Mutational analysis of an antibody Fv designed against a DUF7683 protein

The target is a DUF7683 domain-containing protein from the Rhizobium/Agrobacterium group.

Target sequence: MQKVERYIASFEKTGSRLLIKKVRIPGDDLEYLKTIFAVKDDDPCMYDYYDLTEDLAEKLIERYGFEFSFSEFDYALGAEAV

Starting Fv: VH: DVQLQESGPGLVKPSQSLSLTCSVTGYSITSGDRWNWIRQFPGNKLEWMGYINLVGKTYYNPSLKNRVSITRDTSKNQFFLKLNSVTAEDTARYYCTRLHFRILYWGQGTLVTVSA VL: DIVMTQSQKFMSTSVGDRVSITCKASQNVNNYLAWYQQKPGQSPKLLIYSASTRYTGVPDRFTGSGSGTDFTLTINNMKSEDLADYFCQQSATTPLTFGAGTKLELK

Computed backbone of the complex, before any changes:
């Protein structure tokens, strides 16, 4: 069966928005993520990228202990089949 | 660098099926992007046909009334378009595209002419 | 379906002019709006995404503005290489939909 991993991707703010880093979200936490992101109607499993705002980042810091530098990077929630 | 390249027959007879391949290099089609087919008619009108996602689930434009099928082969990093029961009105340049984040990346496009 | 309307099919312009191309969505697309340039025989080239963010390598004479339903692509100091078709496109929901395009022509 196809497994899906979720992660927070870091992107450069300039140019082509190069993907710099992925930090895996541990476990199967889709239901929690759906409580904090505005999920698109046509993407109920959150397979698209979703922008991470500073307000949302505070929630992810509290739950997962991630570190963010919004002065240097943009961030998004992403998914990948493994 | 990610590249998308369309291939397939350029001429299809009416009532037959149109079949195209998108070959993707530099990035896995099992990533969280949407892998689309978009066509451009004579006169430049663009129509989104549908996409296949990272787990192989498909979504289609209702305007195509179930004539469209999108499939993939992850071992070759390819996805495919099949359009059934074609008519001259299906003559268009067909593009495979990648929706990554908010950016739509385009292949070079391939012209398909539907003619007797 | 969200209908994307570009009310002008053609626009006559001169080198050095400021040109504004409009696009209206039939319902709110927030900032899920992109602008493309297309020249004959080529695939569409991304100019602007998220309504106002320039893609890499796009000259700063191209600016996007607007949100919600009303959007504008502005070309300052028009150059001959800017003669092309310009399309808007929404990605707020499926189906993805496109404007019919605006073709810039020399006076």
């Amino acid at each position: 069966m196809q497994k899906v991993e979720r992660y927070i991707a870091s992107f450069e703010k300039t140019g082509s928005r190069l993907l710099i880093k992925k930090v895996r979200i541990p476990g199967d936490d889709l239901e929690y993520l759906k409580t904090i992101f505005a999920v698109k109607d046509d993407d109920p499993c959150m397979y698209d990228y979703y922008d991470l705002t500073e307000d949302l980042a505070e929630k992810l810091i509290e739950r997962y202990g991630f570190e963010f530098s919004f002065s240097e990077f943009d961030y998004a929630l992403g998914a990948e089949a493994v | 660098d990610v590249q998308l390249q369309e291939s397939g027959p350029g001429l299809v007879k009416p009532s037959q099926s149109l079949s195209l391949t998108c070959s993707v290099t530099g990035y896995s089609i099992t990533s969280g992007d949407r892998w689309n087919w978009i066509r451009q008619f004579p006169g430049n009108k663009l129509e989104w046909m549908g996409y296949i996602n990272l787990v192989g689930k498909t979504y289609y434009n209702p305007s195509l009334k179930n004539r469209v099928s999108i499939t993939r082969d992850t071992s070759k990093n390819q996805f495919f378009l099949k359009l059934n029961s074609v008519t001259a009105e299906d003559t268009a340049r067909y593009y495979c595209t990648r929706l990554h984040f908010r950016i739509l990346y385009w292949g070079q496009g391939t012209l398909v002419t539907v003619s007797a | 379906d969200i209908v994307m309307t570009q009310s002008q099919k053609f626009m006559s312009t001169s080198v050095g002019d400021r040109v504004s191309i409009t696009c209206k969505a039939s319902q709110n697309v927030n900032n899920y709006l992109a602008w493309y340039q297309q020249k004959p025989g080529q695939s569409p080239k991304l100019l602007i995404y998220s309504a106002s963010t320039r893609y890499t390598g796009v000259p700063d004479r191209f600016t996007g503005s607007g949100s919600g339903t009303d959007f504008t692509l502005t070309i300052n100091n028009m150059k001959s290489e800017d003669l092309a078709d310009y399309f808007c496109q929404q990605s707020a929901t499926t189906p993805l939909t496109f404007g019919a395009g605006t073709k810039l022509e020399l006076k």

Every statement about binding rests on a prediction, and structures and outcomes alike are computed, not measured.

The first variant carries L:T56V in CDR-L2 (H: and L: mark the heavy and light chains, each numbered sequentially; target residues have no prefix). It is predicted to be neutral. Threonine lies against Ser16 and hydrogen-bonds to its backbone, whereas valine keeps only the packing, so the bond appears dispensable. The starting design remains the running best.

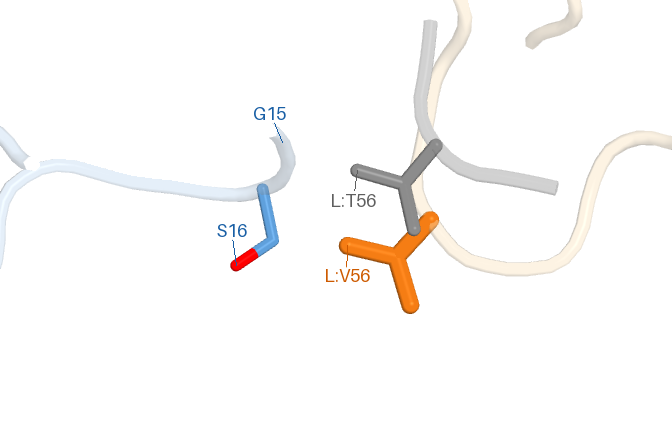
L:T56V beside Gly15 and Ser16, with the old side chain in gray, the new one in orange and target residues in blue. Here and below, any dashes link polar atoms that lie close in one sampled model; the text counts only contacts that most of the models share.

The framework mutation L:Y49F leaves computed binding about level and is not kept. Phenylalanine preserves the packing against Arg17 and also reaches Gly15, suggesting little need for the hydroxyl. Elsewhere, H:Phe101 gains contact with Phe11, while H:Gly32 loses its backbone hydrogen bond to Ala79.

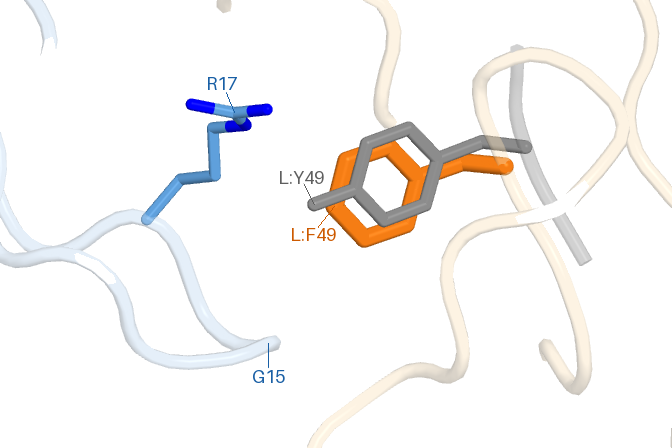
L:Y49F with the target's Gly15 and Arg17.

In CDR-L3, L:S91N is predicted to be tolerated without benefit, and the running best is unchanged. Serine and asparagine both merely graze Lys40. H:Phe101 again picks up Phe11, to no evident advantage.

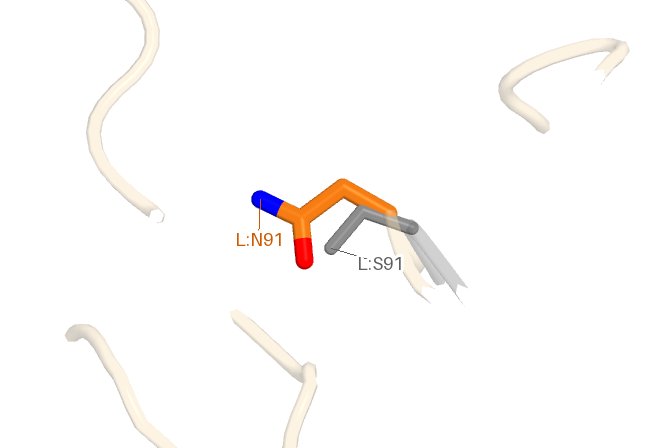
L:S91N, with no target residue near enough to be drawn.

H:G32K, in CDR-H1, is also predicted to be neutral and is set aside. Glycine offers a main-chain hydrogen bond to Ala79, while lysine bonds to the backbones of Tyr47 and Ala79 and rests against Tyr49. A local rearrangement may offset these gains, since the backbone bond to Ala81 passes from H:Thr30 to H:Ser31 and H:Leu54 loses Ala79.

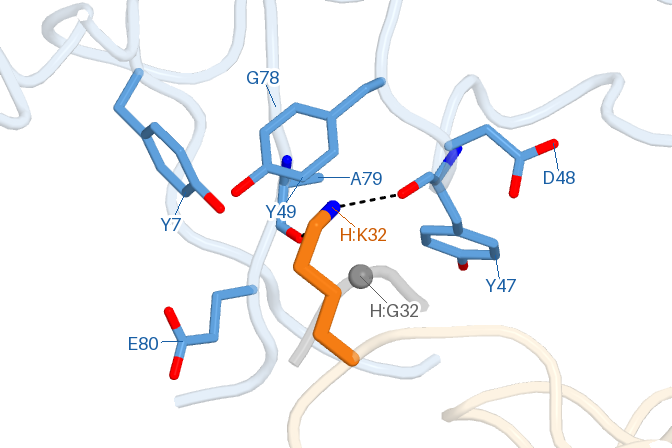
H:G32K among target residues including Tyr47, Tyr49 and Ala79.

When H:T30Y and H:G32S are made together, computed binding goes up, and this variant becomes the running best. H:Tyr30 retains the backbone bond to Ala81 and now packs against that residue, a contact H:Leu54 gives up. H:Ser32 keeps the main-chain pairing with Ala79, adds hydrogen bonds to the Tyr47 and Ala79 backbones, and touches Tyr49. A small hydroxyl side chain suits such exposed backbone, although this variant alone cannot divide the credit.

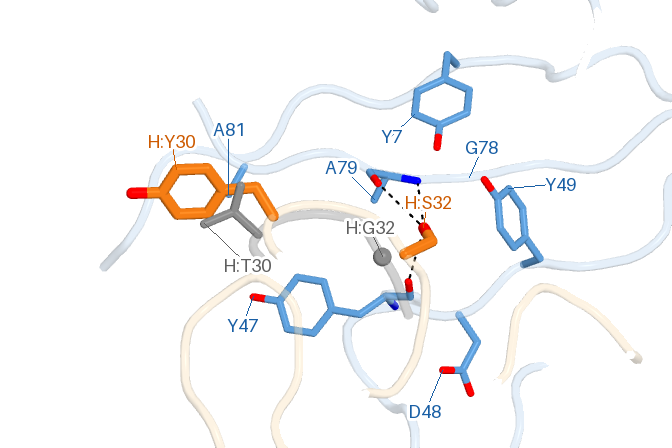
H:T30Y and H:G32S with Tyr47, Tyr49, Ala79 and Ala81.

Combining H:S31D with H:H100M has no appreciable predicted effect, so neither is retained. H:Ser31 only brushes Ala79, whereas aspartate forms a salt bridge with Lys22 and lies against Glu80. In CDR-H3, methionine trades the histidine's contact with Tyr49 for one with Phe11. Other contacts appear too, including a hydrogen bond from H:Asp33 to Tyr49, so the contacts do not explain the lack of improvement.

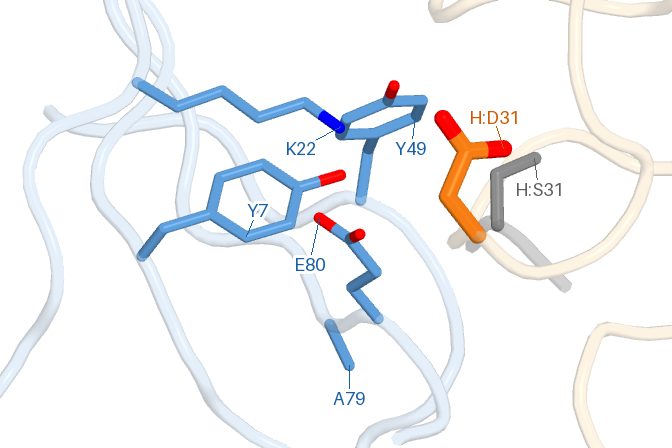
H:S31D with nearby Lys22, Ala79 and Glu80.

H:Y30R is predicted to be beneficial and is carried forward. Arginine preserves the main-chain pairing with Ala81 and replaces the ring's packing with further hydrogen bonding to that residue's backbone. A long, flexible hydrogen-bond donor plausibly suits this stretch near the end of the target chain. Meanwhile, H:Tyr27 gains a hydrogen bond to Tyr49, and L:Thr56 stops packing against Ser16.

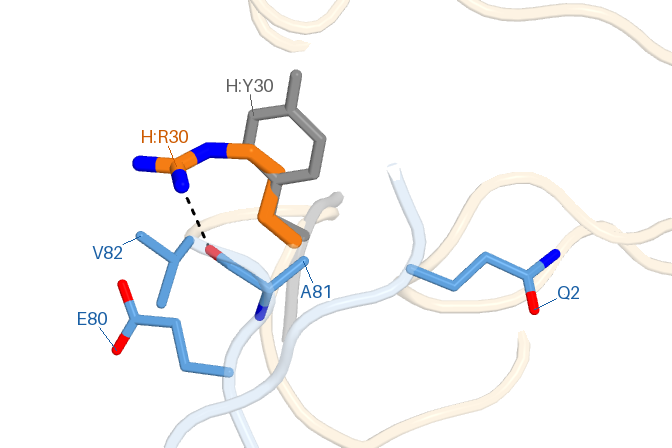
H:Y30R with Gln2, Glu80, Ala81 and Val82.

The pair H:R34K and L:R54S is predicted to be strongly deleterious and is discarded. H:Arg34 forms salt bridges with both Asp42 and Asp48, but lysine keeps only the one to Asp48 and still sits near the like charge of Lys40. Light-chain position 54 scarcely reaches Gly15 with either residue. The likelier cause is therefore the loss of a guanidinium group broad enough to span both carboxylates, though neither mutation is tested alone.

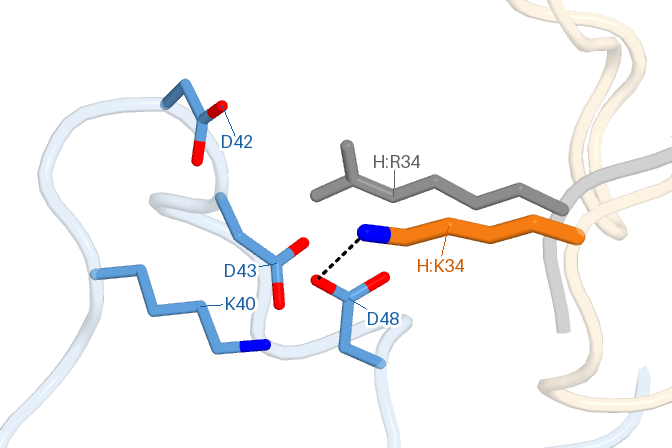
H:R34K with Lys40, Asp42, Asp43 and Asp48.

With H:L54I and H:Y105R, computed binding goes down, and the running best stands. In CDR-H2, isoleucine meets Tyr47, Ala79 and Glu80 just as leucine does. In CDR-H3, H:Tyr105 has only a marginal contact with Ser16, and arginine finds no stable partner. These contacts give no clear explanation. The β-branched side chain may fit less well, or the added positive charge may be unwelcome near Arg17.

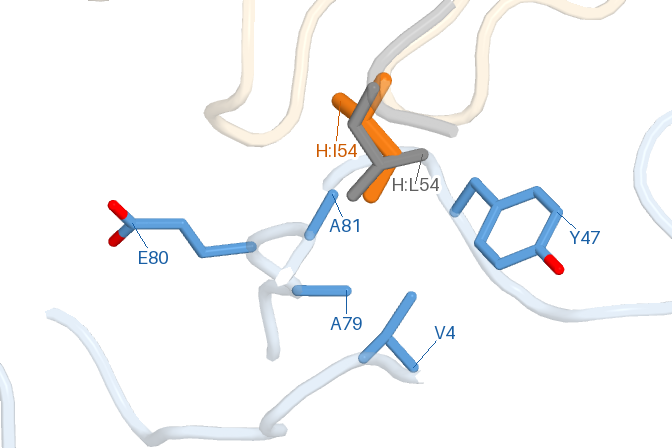
H:L54I with Val4, Tyr47, Ala79, Glu80 and Ala81.

The reversion H:R30Y, joined by L:T94N, is expected to hurt, and both are dropped. Tyrosine here loses the hydrogen bonds to Ala81 and hardly touches it, and the bond from H:Tyr27 to Tyr49 disappears. In CDR-L3, asparagine turns a glancing contact with Asp42 into a hydrogen bond. The result agrees with the earlier preference for H:Arg30, but the asparagine's own effect is unresolved.

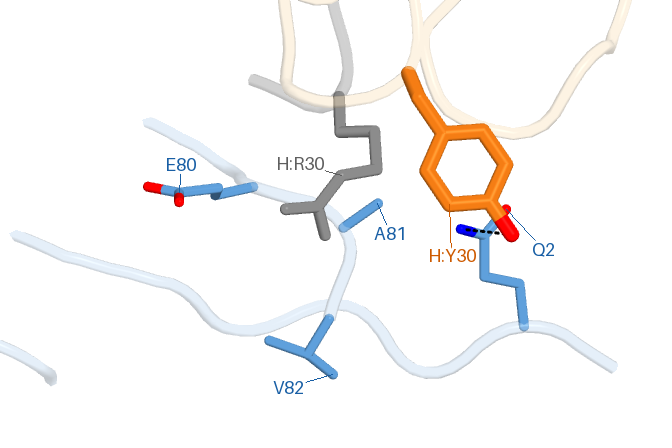
H:R30Y with Gln2, Glu80, Ala81 and Val82.

For H:F101R in CDR-H3, the predicted effect is strongly positive, making it the running best. Phenylalanine lies against Phe11, Tyr49, Asp51 and Ala76. Arginine still packs against both aromatic residues but forms a salt bridge with Asp51, taking over from H:Arg102. Despite their like charges, it also contacts Arg17 and hydrogen-bonds to it through its own backbone. The site seems to suit an aliphatic stem with a cationic tip. Further contacts arise between H:Asp33 and Tyr49, H:Ile103 and Arg17, and the L:Ser91 backbone and Lys40.

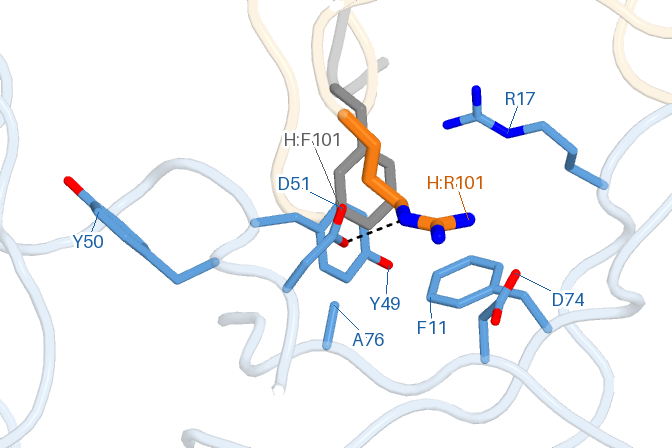
H:F101R with Phe11, Arg17, Tyr49, Asp51 and Ala76.

H:S32G restores the original glycine and is predicted to be damaging, so serine stays. The main-chain bond to Ala79 survives, but the additional bonds to the Tyr47 and Ala79 backbones are lost, along with the packing against Tyr49. This single change isolates the serine side chain and supports a contribution from it in the earlier double mutant.

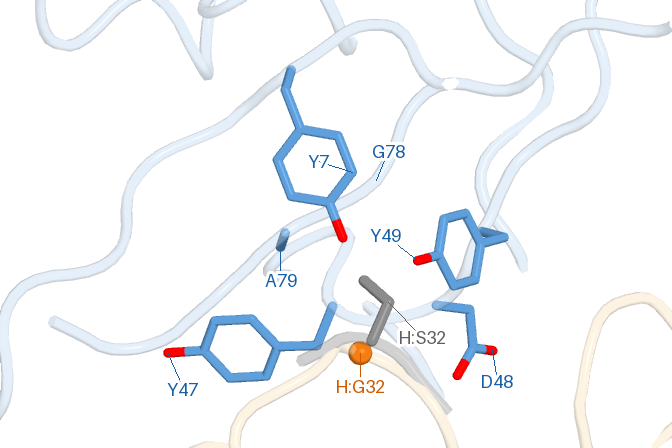
H:S32G with Tyr47, Asp48, Tyr49, Gly78 and Ala79.

At the same position, H:S32W sends computed binding sharply down and is rejected. The complex cannot be modelled reliably, so what replaces the serine's contacts is uncertain. Since flexible lysine is tolerated in place of glycine in the starting design, the difficulty is probably the rigid bulk of the indole so close to the target backbone.

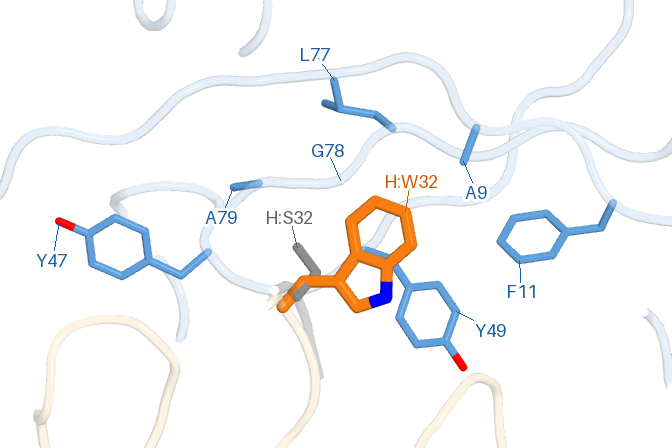
H:S32W with Phe11, Tyr47, Tyr49 and Ala79.

H:R101Y is expected to hurt considerably, and arginine is retained. Tyrosine packs against Phe11, Arg17, Tyr49, Asp51 and Ala76 and hydrogen-bonds to Arg17 and Asp51, but it cannot form a salt bridge. H:Arg102 resumes its pairing with Asp51, while H:Tyr27 and H:Asp33 lose Tyr49. Both aromatic residues thus fare much worse than arginine, suggesting that Asp51 is best met by a charge at position 101 itself.

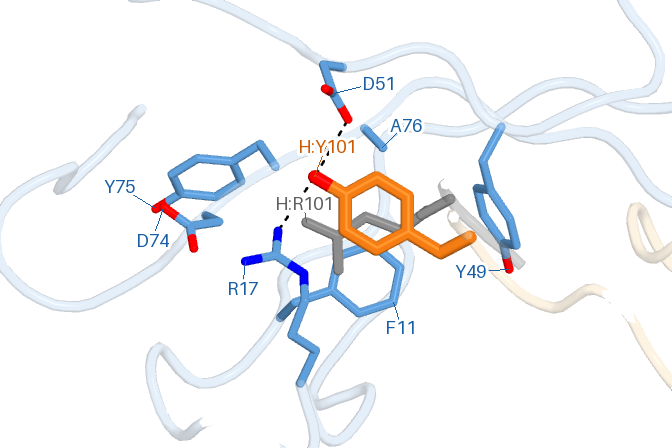
H:R101Y with Phe11, Arg17, Tyr49, Asp51 and Ala76.

H:Y105F is predicted to be neutral and is not adopted. Tyrosine only skims Ser16 and Arg17, and phenylalanine makes no persistent contact. H:Arg101 and H:Ile103 lose their packing against Arg17, and the former also loses its backbone bond to it, which implies that these interactions are secondary.

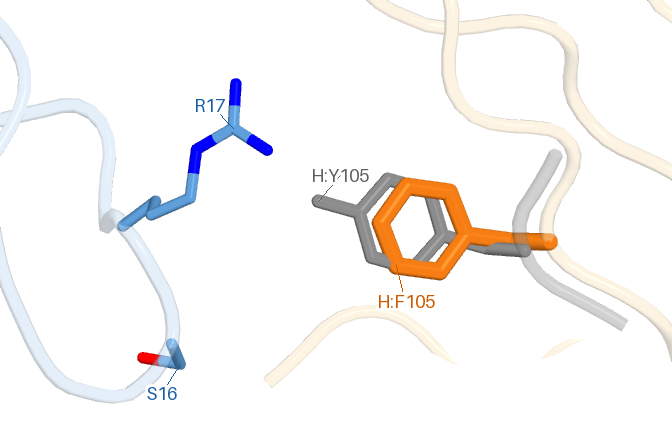
H:Y105F with Ser16 and Arg17.

The best design overall carries H:T30R, H:G32S and H:F101R with an unchanged light chain. Its predicted binding is far better than that of the starting Fv, and its interface is modelled with confidence.

Final Fv: VH: DVQLQESGPGLVKPSQSLSLTCSVTGYSIRSSDRWNWIRQFPGNKLEWMGYINLVGKTYYNPSLKNRVSITRDTSKNQFFLKLNSVTAEDTARYYCTRLHRRILYWGQGTLVTVSA VL: DIVMTQSQKFMSTSVGDRVSITCKASQNVNNYLAWYQQKPGQSPKLLIYSASTRYTGVPDRFTGSGSGTDFTLTINNMKSEDLADYFCQQSATTPLTFGAGTKLELK

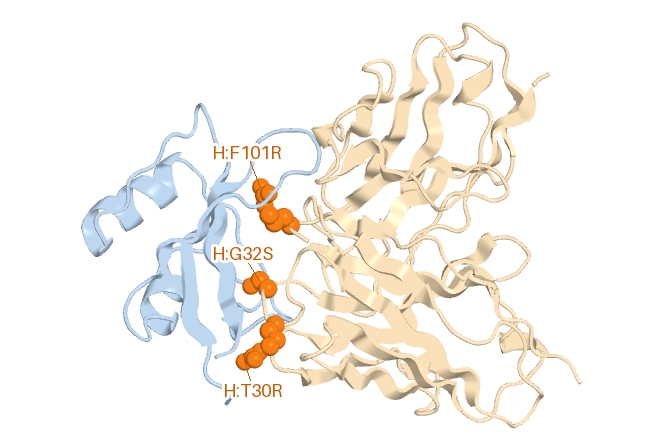
The final complex, with the target in pale blue, the binder in pale orange and side chains that differ from the start as orange spheres.

Against this target, the predictions favor an interface carried by CDR-H1 and CDR-H3. Arginine is preferred at H:101, where it can lie against Phe11 and Tyr49 while pairing with Asp51, and probably at H:34, where it spans Asp42 and Asp48. The exposed target backbone favors hydrogen-bond donors of the right reach: a small serine at H:32 for Tyr47 and Ala79, and a long arginine at H:30 for Ala81 and Val82. H:Leu54 and H:Val55 supply nonpolar packing around Tyr47.

The predictions disfavor aromatic replacements for H:Arg101, tyrosine in place of H:Arg30, and either glycine or a bulky ring in place of H:Ser32. Lysine at H:34, isoleucine at H:54 and arginine at H:105 are also suspect, although the evidence comes only from paired mutations. Conservative changes at L:49, L:56, L:91 and H:105 make little predicted difference, and extra contacts alone do not reliably raise computed binding.